Side-chain substitutions in a nanobody directed at a bacterial collagen-repeat protein

The target is a collagen triple helix repeat protein from Eubacteriales, or possibly one domain of it. Its sequence is: MKCSDYCTQQTGCPGQQPCRRGPRGRNGRPGPPGPQGEPGPAGPQGPAGEQGPAGGTDDFLSAYATPPQTGADGTDLIFDRNGAVSGNAISHAANSPDVVLQEPGTYYVSFQASVSPGTGASVPASIRLYLTENGSEVAGASAVHTFTAQGTTAVLPFSQIVQVTDAPATLNVAAQGGSFVYGETNLSVVKIR

The site lies beyond the collagen-like repeats, on a set of strands and their adjoining loops. The binder is a 119-residue nanobody that starts as: QVKLEESGGGLVQAGRSLRLSCAASEHLSDYLAMGWFRQAPGKERESVAVISSDDGSTSYADSVKGRFTISRDNAKKTLYLQMNSLKPEDTAVYYCAAEDRRTVEFDSWGQGTQVTVSS

The predicted pose of the binder on its target:
Amino acid sequence: MKCSDYCTQQTGCPGQQPCRRGPRGRNGRPGPPGPQGEPGPAGPQGPAGEQGPAGGTDDFLSAYATPPQTGADGTDLIFDRNGAVSGNAISHAANSPDVVLQEPGTYYVSFQASVSPGTGASVPASIRLYLTENGSEVAGASAVHTFTAQGTTAVLPFSQIVQVTDAPATLNVAAQGGSFVYGETNLSVVKIR
Amino acid sequence: QVKLEESGGGLVQAGRSLRLSCAASEHLSDYLAMGWFRQAPGKERESVAVISSDDGSTSYADSVKGRFTISRDNAKKTLYLQMNSLKPEDTAVYYCAAEDRRTVEFDSWGQGTQVTVSS
């Protein structure tokens, strides 16, 4: 009875021990090289190449806040939660101002917030929001508005391409100017490559 | 760097009017806002009127509301302050100022023009 037949018919092989032997003796000497055979016929055409990888971006994160929050000169905006998240290249903890880019690469960043003068703040009041990377302003990623009346609202949006060579890099949205209230706030980041 | 030059100040009787002008070396729309400020002797400089460059909305100090009107002529690079029903309390040096879009502060100032309102 062959060990292979026996084992295929049962969950355990009888005899408790696999067909184990002591160390094999010395390998027999190699036989002489055989004569070089003739090339075989060309094989069939290989299968068509594999389908290319799906296009698109696999790393993205949306950080947002909907309840009104107060802001002031020299402070960072807080995003209280995440929306859509994919991959590990972009991270954000709840109630954090920090969106962290964990990998080198090129990122698309889009921002908006609804902004009003702070309750009791004097008008005219000017509010500027701008993107920072590791505390340094990202050129072209800013929005500004002058409020001349209390109880008015403006949407302050910007977008930018950010190139990261040394990860991790922390993104923030910083504020400059008078005191304000912000809500309907979103920072969306997509890794392009 | 914008250069700002005020004109139109002078001595005027209470209840009369003056119009101040401010000539700018740059387009007014290059700035976030334009404004008129004043400083009376021994007092701090105060905002009088501000006009937003983007939408033309205006704001006034309570003490001048209904009497003063800020306006602009973008083609002439000129800011105006029409001052009606002048009072002795309006006596001050009046300054034209421009708010920088990046600093969000009034960083550029004229030399000022004296307005004196006599009883």

Numbering runs sequentially along each chain and follows no antibody scheme. The target presents S126, R128, V144, H145, T146 and Q176 on strands, and V123, P124, E137, T148 and G177 in loops. All structures and binding changes here are computed, and none is measured in the laboratory. Each design makes one substitution in the parent, the best binder up to that point.

The first design, S52R, alters a CDR2 serine that only grazes target T146 and T148. In the prediction, it renders the binder less sticky toward the target. No reliable pose emerges, perhaps because a long, charged arginine cannot fit so close to the target strand.

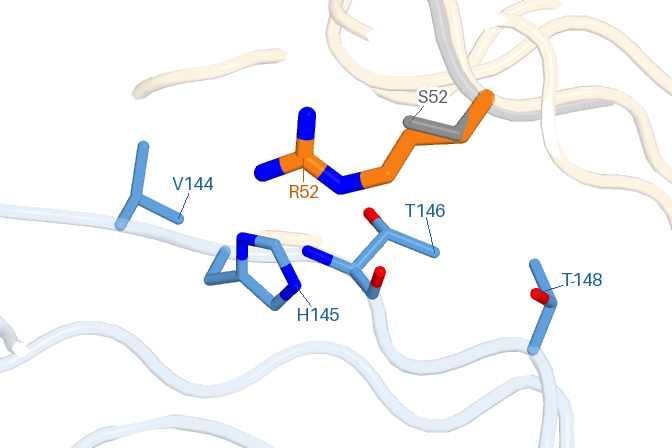
S52R overlaid on the parent's pose, with the old side chain gray, the new one orange and target V144, H145, T146 and T148 blue. These views use one predicted model apiece and draw its polar contacts as dashes; the discussion ignores those that don't recur across predictions.

L32Y replaces a CDR1 leucine that rests against target V144, H145 and T146. This binder is predicted to engage the target less tightly than the parent does. Its placement is uncertain, and the aromatic ring may be too bulky for this patch.

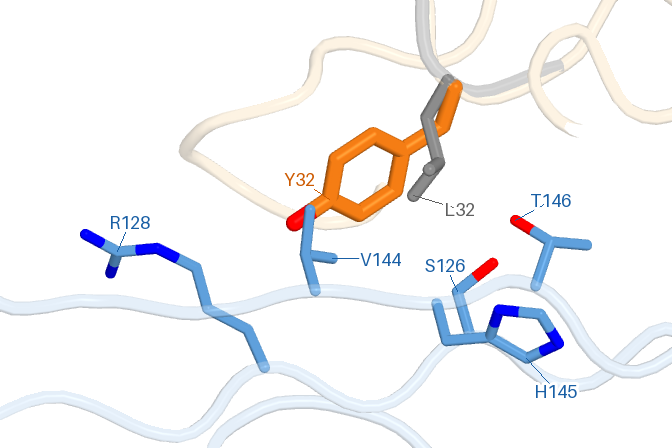
L32Y on the parent's pose, near target V144, H145 and T146.

S59T adds a methyl group to a CDR2 serine lying against target P124 and T148. The design underperforms the parent in the calculation. It has no dependable bound structure, so crowding by the branched side chain is only a possible cause.

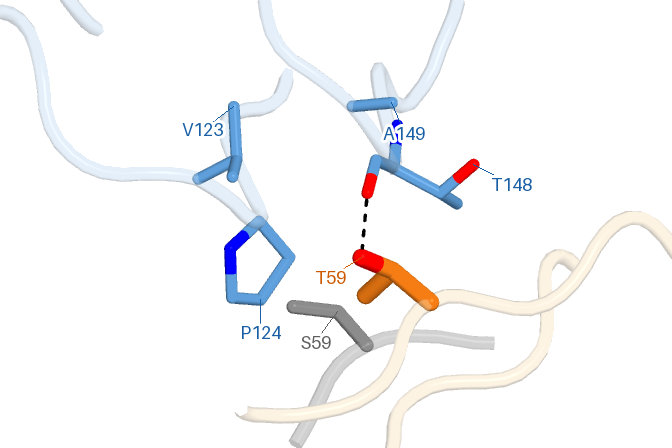
S59T beside target V123, P124, T148 and A149.

V104G removes the CDR3 side chain that meets target S126, R128 and Q176. Predicted affinity goes down. The binder finds no settled position, plausibly because glycine both gives up the packing and loosens the loop.

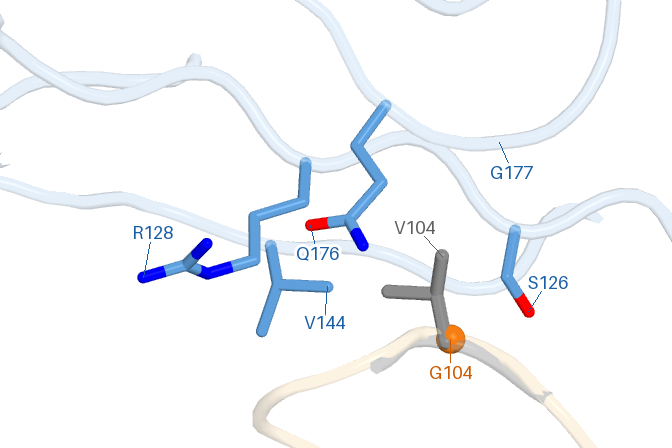
V104G on the parent's pose, facing target S126, R128 and Q176.

V50T changes a CDR2 valine that sits against target P124. With threonine in place, modelled binding is weaker than for the parent, which is still the starting sequence. The pose is unresolved, but the two side chains are so alike in shape that the proline ring probably favors a nonpolar partner.

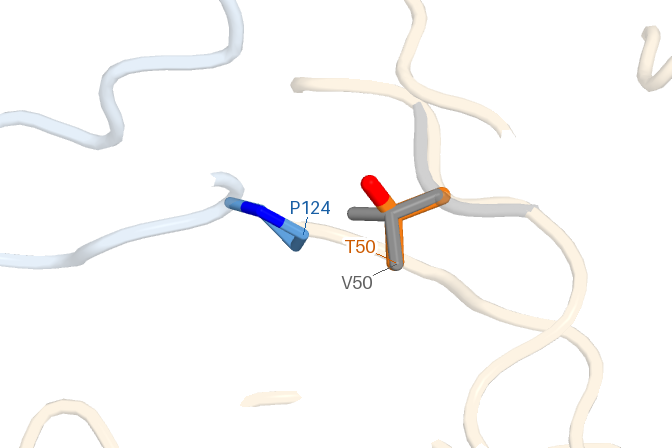
V50T on the parent's pose, next to target P124.

V104I lengthens the valine that contacts target S126, R128 and Q176. The substitution is predicted to make the binder far stickier, and this design becomes the parent. Isoleucine touches the same residues, so its extra carbon probably fills the space among them more completely. Although these neighbors are polar, arginine and glutamine have hydrocarbon stems against which an aliphatic group can pack.

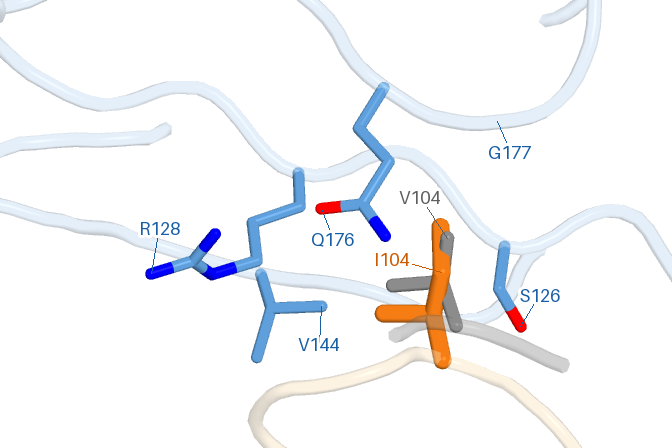
V104I among target S126, R128, V144, Q176 and G177.

R102L replaces a CDR3 arginine that, in the new parent, merely brushes target R128 and Q176. The resulting binder is expected to engage less tightly than the parent. Leucine makes the same faint contacts, which leave the loss unexplained. Charge may matter, since this arginine forms a salt bridge with target E137 in the starting model.

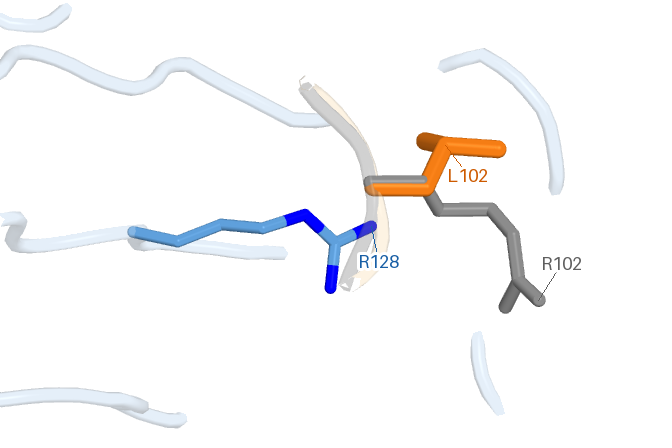
R102L beside target R128.

S57Y changes a CDR2 serine that lies against target T148 and hydrogen bonds to it. In the prediction, this design falls far short of the parent. It cannot be placed with confidence. Tyrosine keeps a hydroxyl, but probably holds it too far from the backbone to preserve the bond.

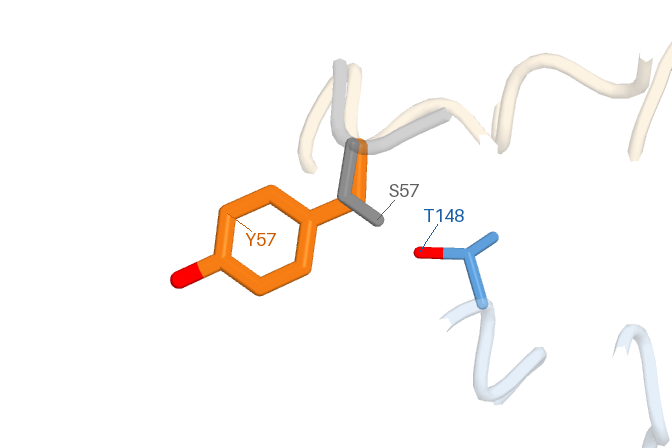
S57Y beside target T148.

I104Y puts an aromatic ring where isoleucine meets target S126, R128 and Q176. Computed affinity drops sharply. No convincing complex forms, which suggests that the space accepting isoleucine cannot take a larger, flat side chain.

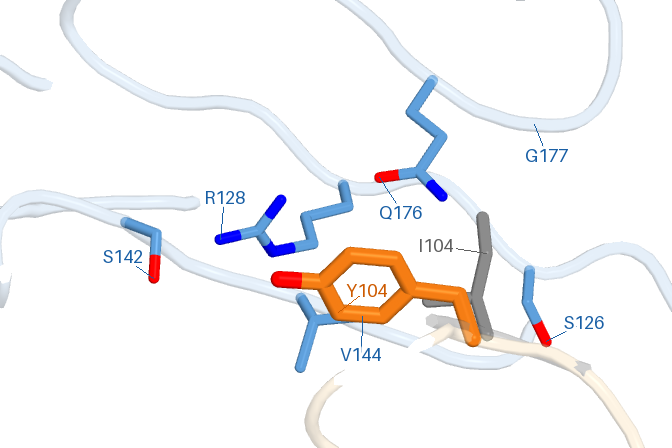
I104Y on the parent's pose, with target S126, R128, S142 and Q176.

E99D shortens a CDR3 glutamate that hydrogen bonds to target S126 and T146. With aspartate in place, predicted binding is much weaker than for the parent, and the pose is undefined. Since the charge is unchanged, the likely problem is that the carboxylate no longer reaches its partners.

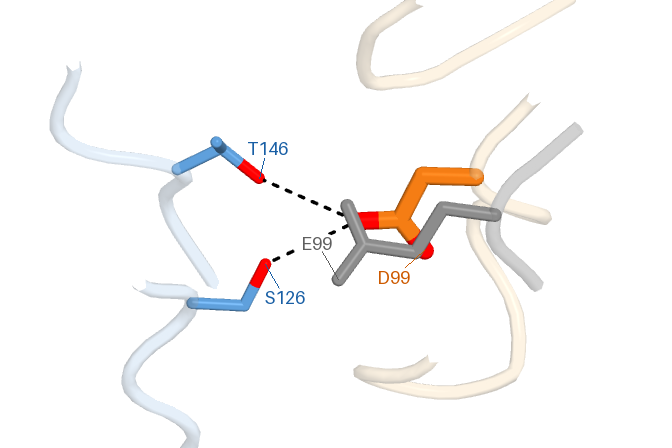
E99D with target S126 and T146.

R101A trims a CDR3 arginine in marginal contact with target R128 and V144. As modelled, it leaves the binder less sticky. Alanine remains at the fringe of both residues, and binder D54 gains a hydrogen bond to target H145, so the contacts do not account for the decline.

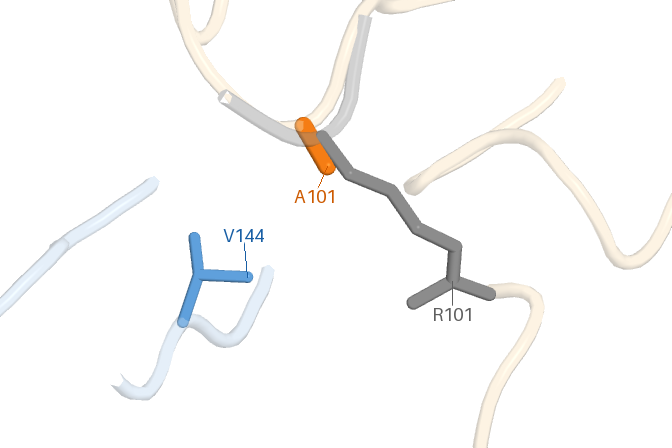
R101A near target V144.

T103Y alters a CDR3 threonine whose backbone hydrogen bonds to target Q176. This binder is predicted to hold the target far less tightly than the parent does. No trustworthy pose results. Tyrosine could in principle make the same backbone bond, so its bulk may instead disturb the shape or fit of the loop.

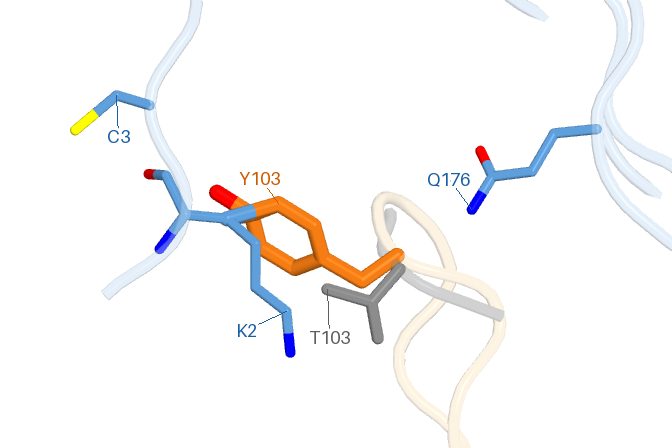
T103Y with target K2, C3 and Q176.

I104T places a smaller, hydroxyl-bearing residue where isoleucine contacts target S126, R128 and Q176. The design underperforms the parent by a wide computed margin and has no clear bound position. Threonine branches at the same carbon as valine and isoleucine, so branching apparently cannot replace nonpolar volume.

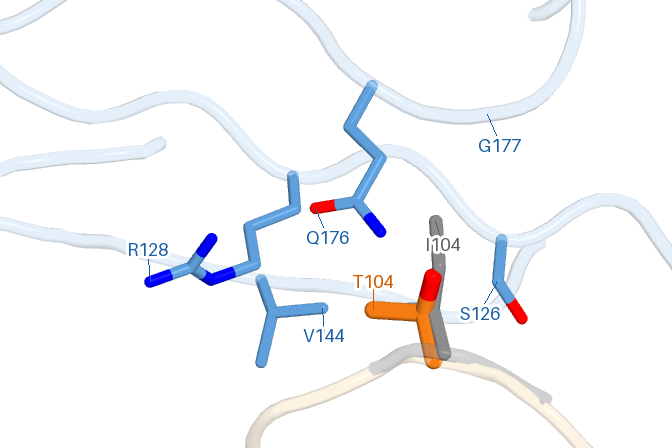
I104T on the parent's pose, facing target S126, R128 and Q176.

M34L changes a CDR1 methionine that has no persistent contact with the target. Predicted affinity goes up, and the substitution joins V104I in the parent. Leucine makes no lasting contact either, so the interface offers no direct explanation. This position usually points into the nanobody core, where it could influence how the loops are supported.

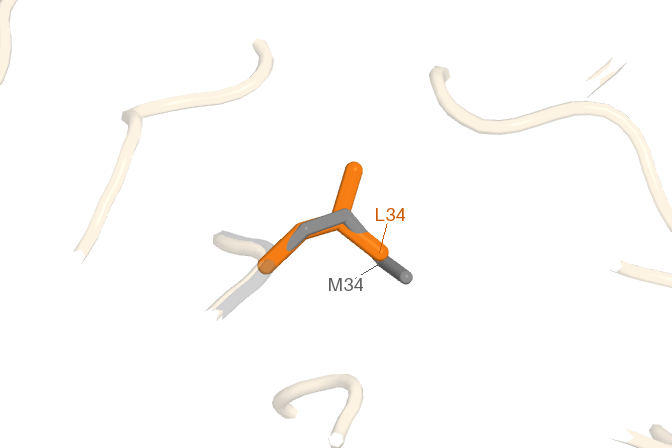
M34L with the earlier binder overlaid on the variant's pose and no target residue near enough to draw.

F106R replaces a CDR3 phenylalanine that also lacks a consistent target contact. With arginine there, binding is expected to be much weaker than for the parent. The complex is poorly defined, and no lost contact at this position explains why. The ring may brace CDR3 against the body of the nanobody, a role that suits a charged residue poorly.

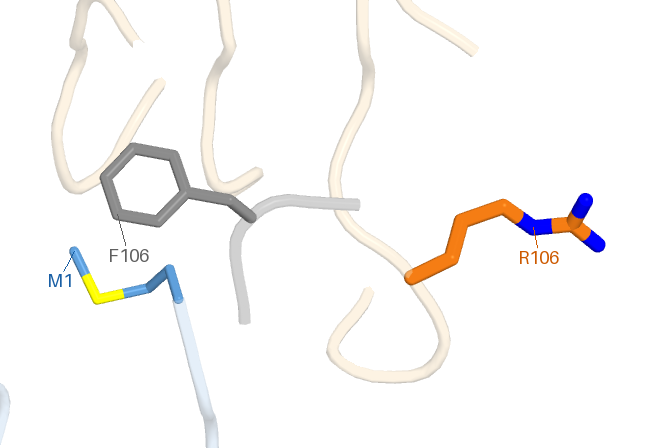
F106R on the parent's pose, near target M1.

R102N removes a positive charge that sits close to the like charge of target R128. The substitution renders the binder less sticky in the prediction. Asparagine only skims target R128 and Q176. As with leucine, any relief of repulsion seems to be outweighed, possibly by lost attraction to target E137, although this parent shows no such salt bridge.

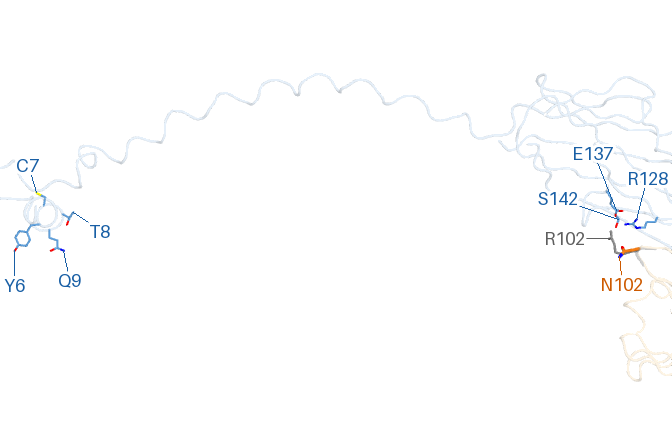
R102N with target residues including R128, E137 and S142.

L32V shortens the leucine lying along target V144, H145 and T146. This binder is predicted to engage the target more tightly than the parent does, and it is carried forward. Valine keeps those contacts and adds a backbone hydrogen bond to target T146. Elsewhere, binder S52 gains a hydrogen bond to the backbone of T146 and binder R101 settles against target V144, while binder E99 loses its bond to T146. A smaller side chain may let the loops approach the strand more closely, which would also fit the result for tyrosine.

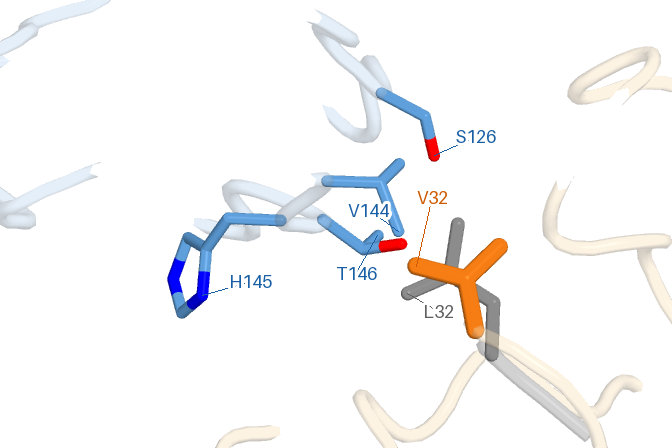
L32V beside target S126, V144, H145 and T146.

The best design overall combines L32V, M34L and V104I. It has a confidently modelled interface and is predicted to bind far better than the starting nanobody. Its sequence is: QVKLEESGGGLVQAGRSLRLSCAASEHLSDYVALGWFRQAPGKERESVAVISSDDGSTSYADSVKGRFTISRDNAKKTLYLQMNSLKPEDTAVYYCAAEDRRTIEFDSWGQGTQVTVSS

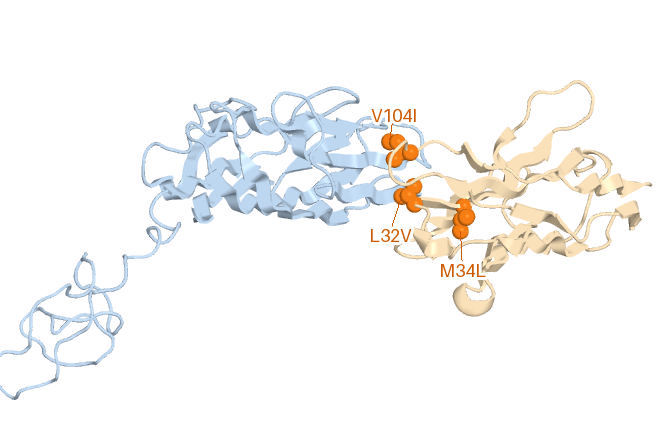
The whole final complex, with the target pale blue, the binder pale orange and the side chains from L32V, M34L and V104I as orange spheres.

The predictions favor closely sized aliphatic side chains at the main packing positions. Binder position 104 does best with isoleucine against target S126, R128 and Q176, ahead of valine, while glycine, threonine and tyrosine are disfavored. Position 32 prefers a compact valine along target V144 to T146, and position 50 prefers valine to threonine against target P124.

Around these, the predictions favor keeping the binder's polar residues: small serines at 52, 57 and 59 near target T146, T148 and P124, a glutamate at 99 long enough to reach target S126, and threonine at 103 beside target Q176. They also favor arginine at 101 and 102, the latter pairing with target E137 in the final model despite the nearby target R128. Leucine at 34 and phenylalanine at 106 appear to help indirectly. The changes to avoid are added bulk at the CDR2 serines, tyrosine at 32, 103 or 104, polar groups in place of nonpolar packing, and shortening or neutralizing the charged CDR3 residues at 99, 101 and 102.